The target was a four helix bundle protein from the Bacteroidota/Chlorobiota group.

Target sequence: MDDRFYTYSFEKLEVWQAARNFKKTIYQITRSFPKEEIFGLTSQIRRSVGSITSNLAEGSGRASDKERAHFTNIAYSSGLETIDHLITAFDLKYVSDEMYVELRIKLDEILNKLNSLYKYQIGRDENLKNLDK

Starting nanobody (VHH), numbered sequentially along the chain: EVQLVESGGGLVQPGGSLRLSCTASGMLFNINLMGWYRQAPGNQRELAATISSSGSTYYADSVKGRFTISRDKNTVYLQMNSLKPEDTAVYYCHLSLTDEDGDWKFYWGQGTQVTVSS

This is the structural model for those sequences.
């Protein structure tokens, strides 16, 4: 953490920190994608991976666990979109098999952490879920 | 530099078990994954199993339920049970890390032969 500035709550989230590092990796590897992809796959995957961190940040500013969970779910959906773009990058041979495996596993870890965060945020209503509807 | 030393390969009968180990040494910044790839003659190298720094595991479908990866510090183990002739391959220890400049680096062991035949 950069201690020159106030640290907001989203910066302390383990999943946000993991997603931030993953975003940096995506930006680095997509620099080697073909130039014709600048406004195609490169732009699309950078947008979807960026949405993971930005939605977590936006959710942290919300007052209720239900609203926070909504943004966590959007971040999760952005992670799924990033998987779709990674599959395309692999199919088109823009990433090696070894790189693809690395990226899929790191993104799977992020998605698992997002799912856990979502369940935590919703879990305050767990007793309500167990009622007779 | 980063070095990977593998052991545990050999010849085993179908249905048998082997345990591979691999120890990493050197400048091990920010390890991402440690694991095993394998390559049968005439085939491309493929992932068998890998484990992240957080302990998450991933297995190829062809080995799920039969292989178990685990890690103790800088040593990764692959317990291979119920071995089949199609598991015959050279098994390569694999390590990925992010160096201090943020560059992604991949390292490979020398390979150890696993042969499953009667």
């Amino acid at each position: 953490m950069d201690d020159r500035f106030y640290t907001y709550s989203f910066e302390k989230l383990e999943v946000w920190q993991a997603a931030r590092n993953f975003k940096k990796t995506i930006y680095q590897i997509t620099r080697s994608f073909p130039k014709e992809e600048i406004f195609g796959l490169t732009s699309q995957i950078r947008r979807s991976v960026g949405s993971i961190t930005s939605n977590l940040a936006e959710g942290s500013g919300r007052a209720s666990d239900k609203e926070r969970a909504h943004f966590t779910n959007i971040a999760y959906s952005s992670g799924l979109e990033t998987i779709d773009h990674l599959i395309t990058a692999f199919d088109l041979k823009y990433v090696s098999d070894e790189m693809y495996v690395e990226l899929r596993i790191k993104l799977d870890e992020i998605l698992n952490k997002l799912n856990s965060l979502y369940k935590y945020q919703i879990g305050r209503d767990e007793n309500l879920k167990n009622l007779d509807k | 530099e980063v070095q990977l030393v593998e052991s545990g390969g050999g010849l085993v009968q179908p249905g048998g078990s082997l345990r591979l180990s691999c120890t990493a040494s050197g400048m091990l910044f920010n390890i991402n994954l440690m694991g095993w790839y394998r390559q049968a003659p005439g085939n491309q190298r493929e992932l068998a199993a890998t484990i992240s720094s957080s302990g998450s595991t991933y297995y190829a479908d062809s080995v799920k339920g039969r292989f178990t990866i685990s890690r103790d510090k800088n040593t990764v183990y692959l317990q291979m049970n119920s071995l089949k002739p199609e598991d015959t391959a050279v098994y390569y220890c694999h390590l990925s890390l992010t160096d201090e400049d943020g560059d992604w680096k991949f390292y490979w062991g020398q390979g150890t032969q696993v042969t499953v035949s009667s």

All structures and effects on binding described here were predicted by computer rather than measured.

## Variant 1: Y58Q and G102L

Together, Y58Q and G102L were predicted to diminish binding. In the starting design, which remained the baseline, Tyr58 of CDR2 rested against target Ile105, and Gly102 of CDR3 grazed target Gln28. The variant could not be placed reliably, but polar glutamine was probably a poorer partner for isoleucine than an aromatic ring.

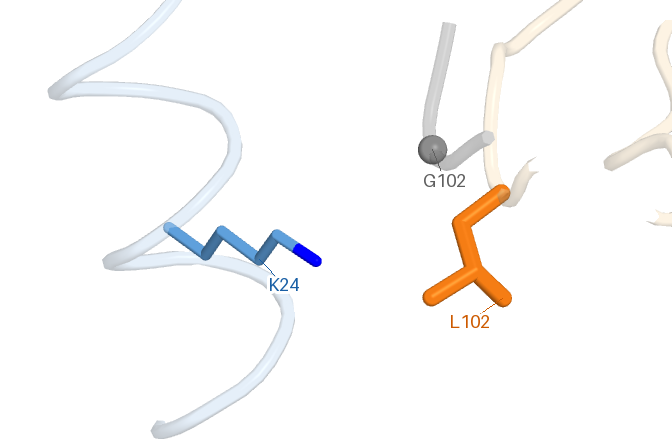
G102L near target Lys24, overlaid on the baseline pose, with the old residue in gray, the new in orange and the target's in blue. Here and below, any dashes link polar atoms that lie close in one sampled model; the text follows the consensus of the predictions, so the two can differ.

## Variant 2: Y58I and S96N

Pairing Y58I with S96N was expected to hurt. Isoleucine kept position 58 hydrophobic but lacked the flat ring that had met target Ile105, while asparagine enlarged the CDR3 serine that had hydrogen-bonded to target Glu102. With no dependable pose, neither replacement could be singled out.

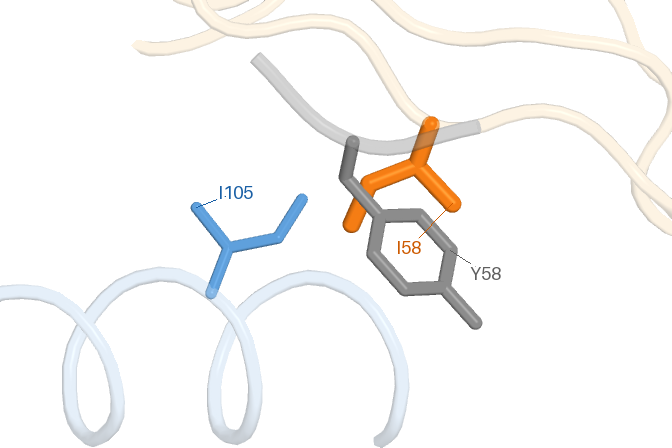
Y58I beside target Ile105.

## Variant 3: N32T and S54K

With N32T and S54K, the modelled interaction got weaker. Asn32 of CDR1 had only brushed target Lys106, whereas Ser54 of CDR2 had hydrogen-bonded to target Glu109. Lysine complements glutamate in charge, but may have been too long for a site occupied by a short hydroxyl side chain. The new contacts were uncertain.

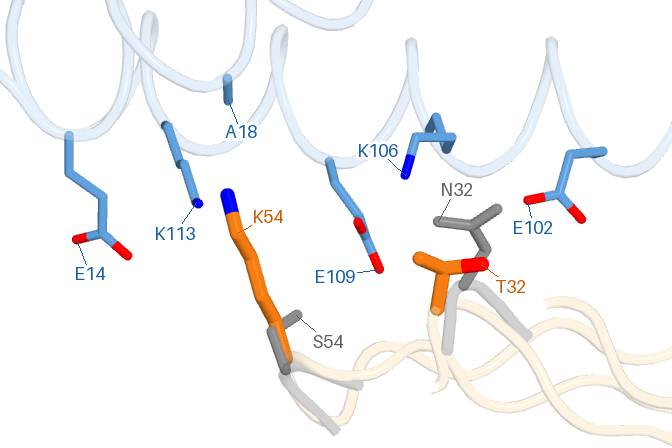
S54K and N32T overlaid on the baseline pose, with target residues including Glu102, Lys106, Glu109 and Lys113.

## Variant 4: L33I and T50S

The replacements L33I and T50S were predicted to be damaging. Leu33 of CDR1 had lain against target Glu102 and Ile105, and Thr50 of CDR2 had just reached the same isoleucine. Both changes were conservative, shifting a branch point and removing a methyl group, yet no reliable complex emerged. The contacts did not explain why.

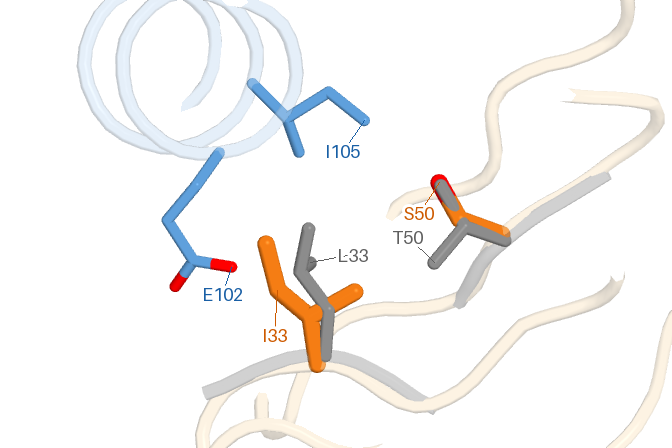
L33I and T50S superimposed on the baseline pose, near target Glu102 and Ile105.

## Variant 5: L33I and S96P

A variant carrying L33I and S96P was predicted to bind more weakly. Both original side chains had met target Glu102. Isoleucine offered that acid no polar partner, and proline, which restricts the backbone and lacks an amide hydrogen, may have distorted the base of CDR3. The binding geometry remained unresolved.

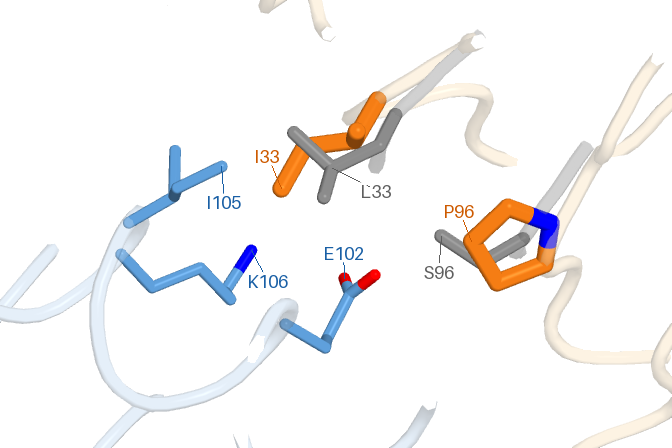
L33I and S96P on the baseline pose, with target Glu102, Ile105 and Lys106.

## Variant 6: S96Q and F106W

Introducing S96Q and F106W into CDR3 was expected to hurt binding. Ser96 had hydrogen-bonded to target Glu102, and Phe106 had leaned on target Met99. Both replacements added bulk facing the same helix, so crowding was plausible, although there was no trustworthy pose to confirm it.

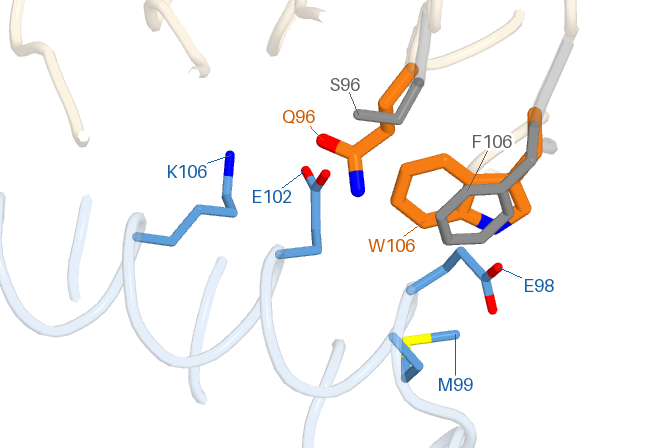
F106W and S96Q overlaid on the baseline pose, with target Glu98, Met99, Glu102 and Lys106.

## Variant 7: F29S and L33S

The CDR1 replacements F29S and L33S were predicted to boost binding greatly. Where Leu33 had pressed against target Glu102 and Ile105, Ser33 formed a hydrogen bond to Glu102. Binder His94 also gained a hydrogen bond and packing with target Glu98, and binder Ser96 settled against Glu102.

Exchanging a hydrocarbon for a small hydrogen-bond donor probably suited the carboxylate, which needs polar partners when shielded from water. Position 29 had no persistent target contact before or after, though an indirect contribution could not be excluded. Both replacements entered the baseline.

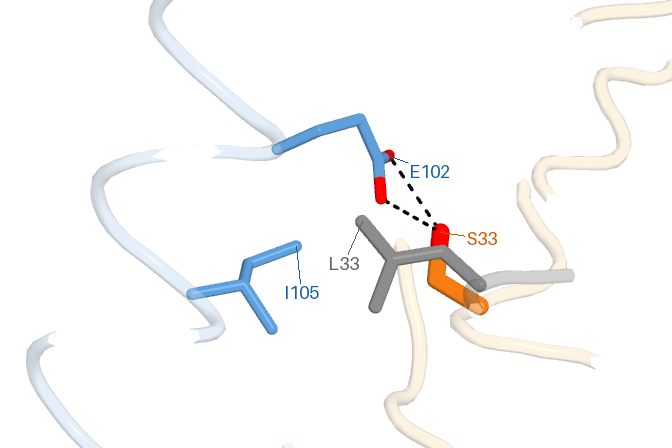
L33S beside target Glu102 and Ile105.

## Variant 8: S54R and S96G

After S54R and S96G, the modelled interaction got much weaker. In the new baseline, binder Ser54 lightly touched target Glu109, while Ser96 both packed against and hydrogen-bonded to target Glu102. Arginine may have been too large, and glycine may have left a gap or loosened CDR3, but the variant had no well-defined placement.

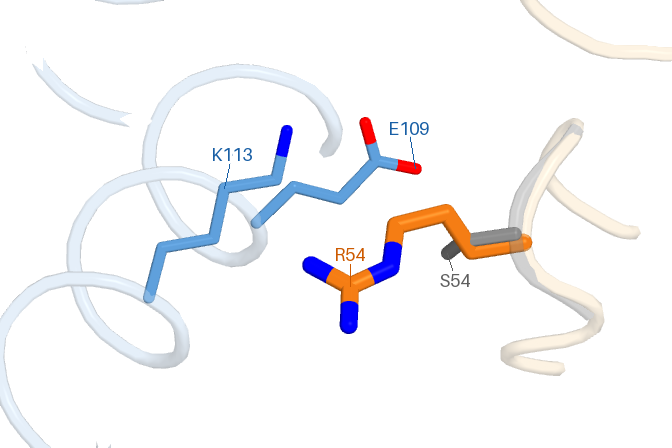
S54R near target Glu109 and Lys113.

## Variant 9: S33N and H94K

Combining S33N with H94K was predicted to diminish binding. Binder Asn33 preserved the hydrogen bond to target Glu102. In CDR3, Lys94 formed a salt bridge with that glutamate but gave up the histidine's contacts with target Glu98. Binder Ser96 and Phe106 lost packing against Glu102 and Glu98, respectively, while Thr50 gained it against target Ile105. The new charge pair apparently did not repay the losses around it.

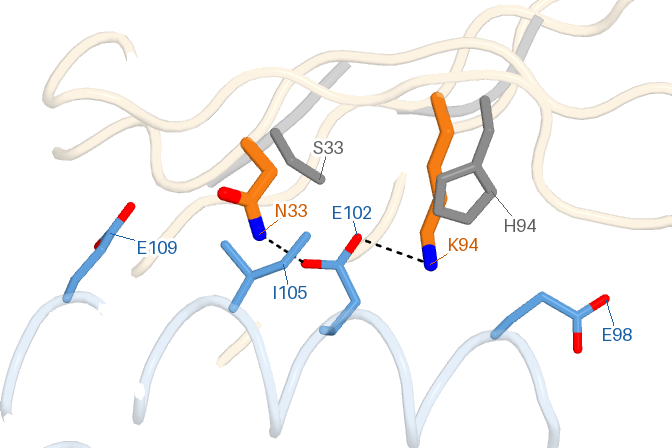
H94K and S33N with target Glu98, Glu102, Ile105 and Glu109.

## Variant 10: S54R and F106Y

S54R with F106Y was predicted to be severely damaging. Binder Phe106 had lain across target Glu98, Met99 and Glu102, where an added hydroxyl might have been hard to accommodate. Arginine again replaced the serine near target Glu109 and could equally have been responsible. No credible pose was available to separate these explanations.

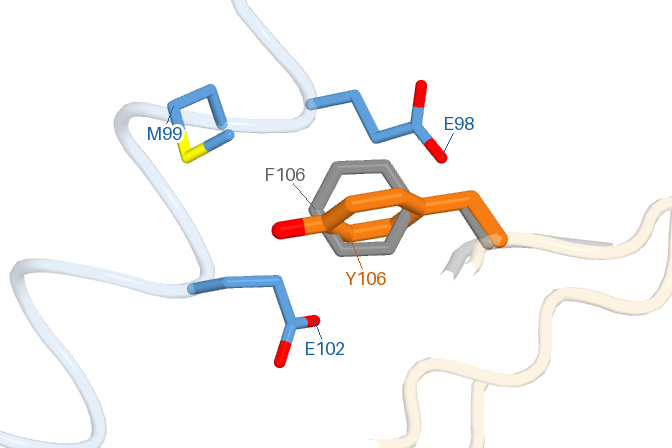
F106Y superimposed on the baseline pose, among target Glu98, Met99 and Glu102.

## Variant 11: Y58R and S96Y

The nanobody bearing Y58R and S96Y was predicted to bind far more weakly. Arginine put a charge where tyrosine had covered hydrophobic target Ile105, and Tyr96 put a large ring where serine had fitted against target Glu102. Either mismatch could have accounted for the failure to find a convincing bound arrangement.

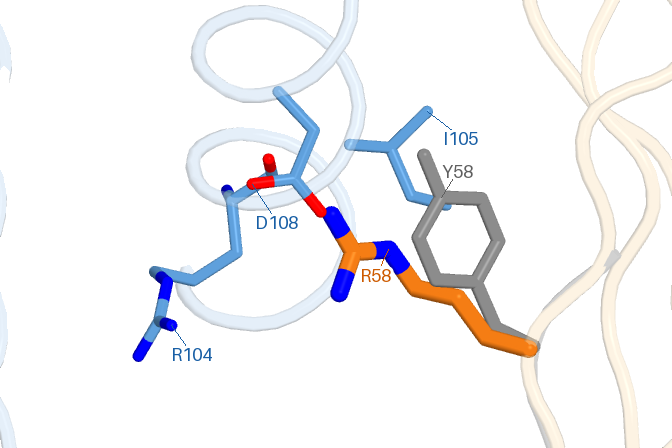
Y58R on the baseline pose, with target Arg104, Ile105 and Asp108.

## Variant 12: Y58M and F106W

Y58M and F106W together were expected to hurt considerably. Flexible methionine replaced the ring on target Ile105, and a larger indole replaced the phenyl group on target Glu98, Met99 and Glu102. The new contacts could not be assigned, but the outcome suggested that shape mattered beyond hydrophobicity at one or both sites.

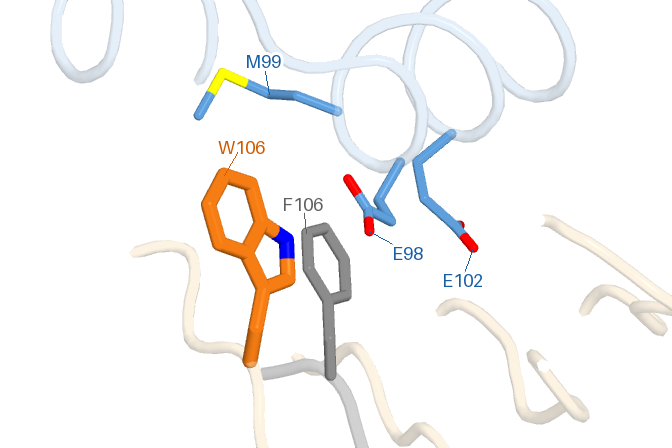
F106W beside target Glu98, Met99 and Glu102.

## Variant 13: N32D and Y58F

With N32D and Y58F in place, the modelled interaction weakened. Binder Asn32 had hydrogen-bonded to and packed against target Lys106, and Asp32 made a salt bridge there instead. Phe58 still covered target Ile105. Binder Trp104 reached target Ile29, but His94 lost its hold on target Glu98. An extra negative charge near so acidic a helix may have offset the salt bridge, although the missing tyrosine hydroxyl could also have mattered.

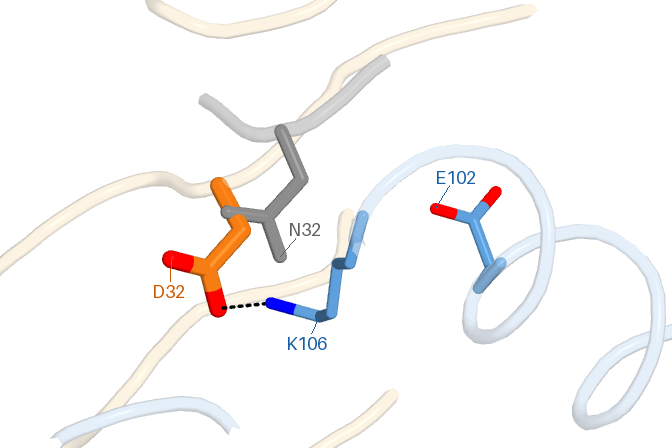
N32D near target Glu102 and Lys106.

## Variant 14: D103G and W104L

The CDR3 replacements D103G and W104L were predicted to be advantageous. Asp103 had hydrogen-bonded to target Gln28, which Gly103 only skimmed. Leu104 retained the tryptophan's packing against target Thr25, Met99 and Leu103, but not against Glu102 or Lys106.

Elsewhere, new hydrogen bonds joined binder Asn32 to target Glu102, binder Thr98 to target Lys106, and binder Glu100 to target Lys24, the last involving backbone. Binder His94 lost its contacts with target Glu98 and Glu102. A slimmer, less acidic loop may have settled more comfortably, though the two effects were not separated. This variant became the baseline.

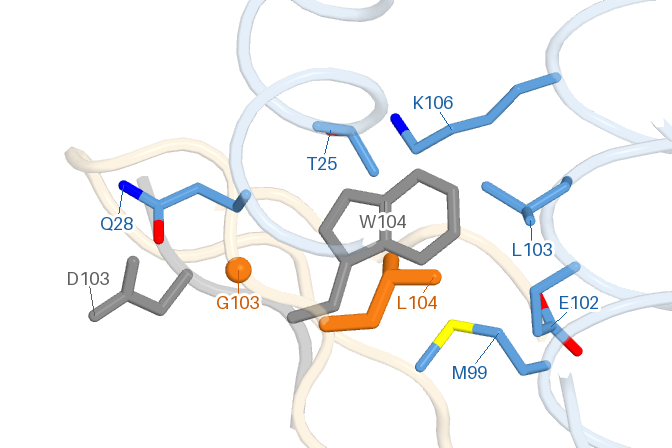
W104L and D103G with target Thr25, Gln28, Met99, Glu102, Leu103 and Lys106.

## Variant 15: Y58L and E100D

Adding Y58L and E100D was predicted to diminish binding. Binder Leu58 still met target Ile105, and Asp100 in CDR3 kept the backbone hydrogen bond with target Lys24. Binder Ser56 gained contacts with target Glu109, but the recently acquired hydrogen bonds of binder Asn32 and Thr98 disappeared, as did the packing of Leu104 against target Met99. The shorter side chains may have shifted how the loops sat.

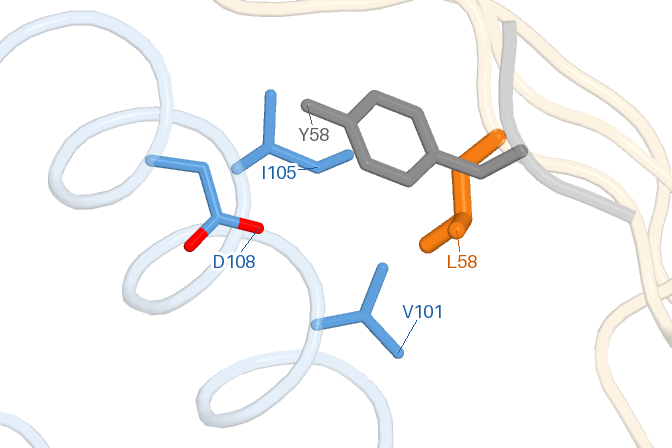
Y58L near target Val101, Ile105 and Asp108.

## Variant 16: L104R and F106I

The pair L104R and F106I was predicted to be highly damaging. Binder Leu104 had covered target Thr25, Met99 and Leu103, and Phe106 had covered target Glu98, Met99 and Glu102. Introducing a charge and removing a ring probably disrupted their shared packing around the methionine, although the variant's position on the target was uncertain.

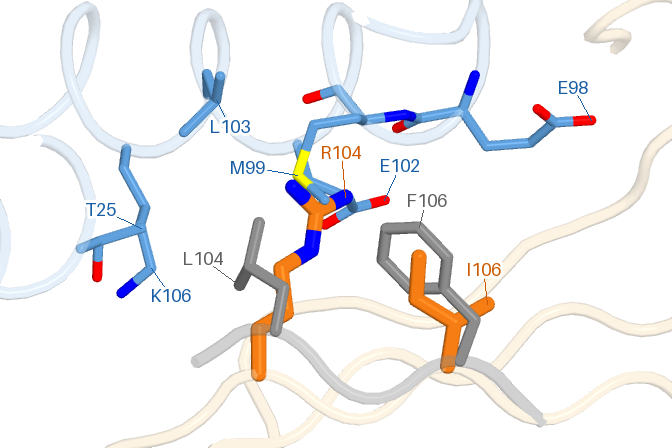
L104R and F106I overlaid on the baseline pose, with target Thr25, Glu98, Met99, Glu102, Leu103 and Lys106.

## Variant 17: S96A and G103A

With S96A and G103A, the nanobody was predicted to bind more tightly. Ala96 gave up the serine's hydrogen bond to target Glu102 but stayed packed against it, and Ala103, like glycine, scarcely reached target Gln28. Binder Leu104 traded contact with target Leu103 for Glu102.

The hydroxyl was perhaps dispensable because binder Asn32 and Ser33 already supplied hydrogen bonds to Glu102. Alanine at 103 may also have steadied the loop, but the contacts did not clearly explain the gain. Both replacements were carried forward.

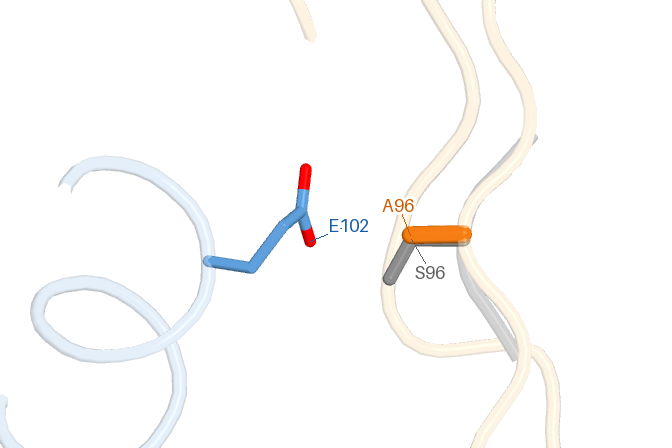
S96A beside target Glu102.

## Variant 18: T98W and L104V

T98W and L104V made the modelled interaction much weaker. Thr98 of CDR3 had made only glancing contact with target Thr25 and Lys106, and there may have been no room for tryptophan. Valine may have been too short to reproduce the packing of Leu104 against target Thr25, Met99 and Glu102. No reliable pose emerged, and the baseline was retained.

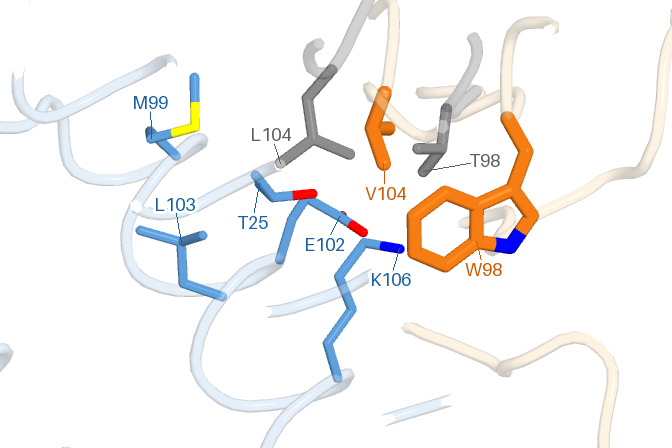
L104V and T98W on the baseline pose, with target Thr25, Met99, Glu102, Leu103 and Lys106.

## The resulting design and the target's preferences

Variant 17 was the best design overall and was predicted to bind far more tightly than the starting nanobody, from which it differed by F29S, L33S, S96A, D103A and W104L.

Final sequence: EVQLVESGGGLVQPGGSLRLSCTASGMLSNINSMGWYRQAPGNQRELAATISSSGSTYYADSVKGRFTISRDKNTVYLQMNSLKPEDTAVYYCHLALTDEDGALKFYWGQGTQVTVSS

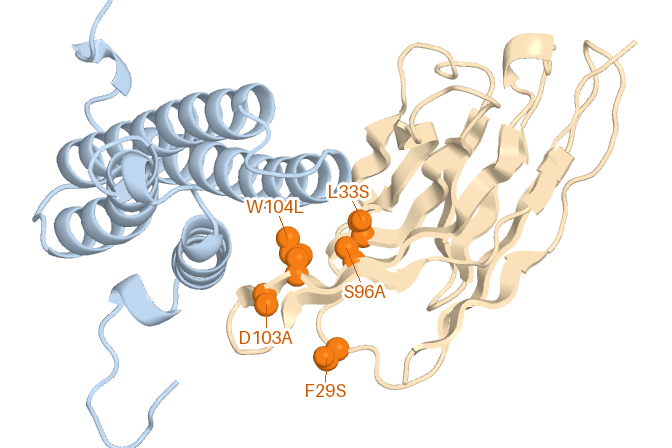
The final complex, with the target in pale blue, the binder in pale orange and side chains that differ from the start as orange spheres.

Because replacements came in pairs, preferences at single positions remained inferences. The predictions favored small, neutral side chains around target Glu102, with binder Asn32 and Ser33 providing hydrogen bonds and Ala96 providing packing. Around target Met99, they favored leucine at binder position 104 and phenylalanine at 106. The preceding stretch of CDR3, with alanine at 103, made backbone hydrogen bonds through residues 100 to 102 with target Lys24, Thr25 and Gln28.

In CDR2, the favored arrangement kept Tyr58 against target Ile105 and the short hydroxyl side chains of Ser52 and Ser54 at target Glu109. The framework, which was never varied, completed the interface: Tyr37 and Trp108 packed against target Glu98, Arg45 formed a salt bridge with it, and Leu47 covered target Val101.

The predictions argued against long basic residues at binder position 54, against glycine, proline or anything larger than serine at 96, and against replacing Tyr58 or Phe106. Tryptophan at 98 and arginine or valine at 104 also appeared only in disfavored variants. Although this face of the target was rich in glutamate, no variant with added positive charge improved on its baseline. The predictions instead favored compact, uncharged hydrogen-bond donors beside closely fitting hydrophobic side chains.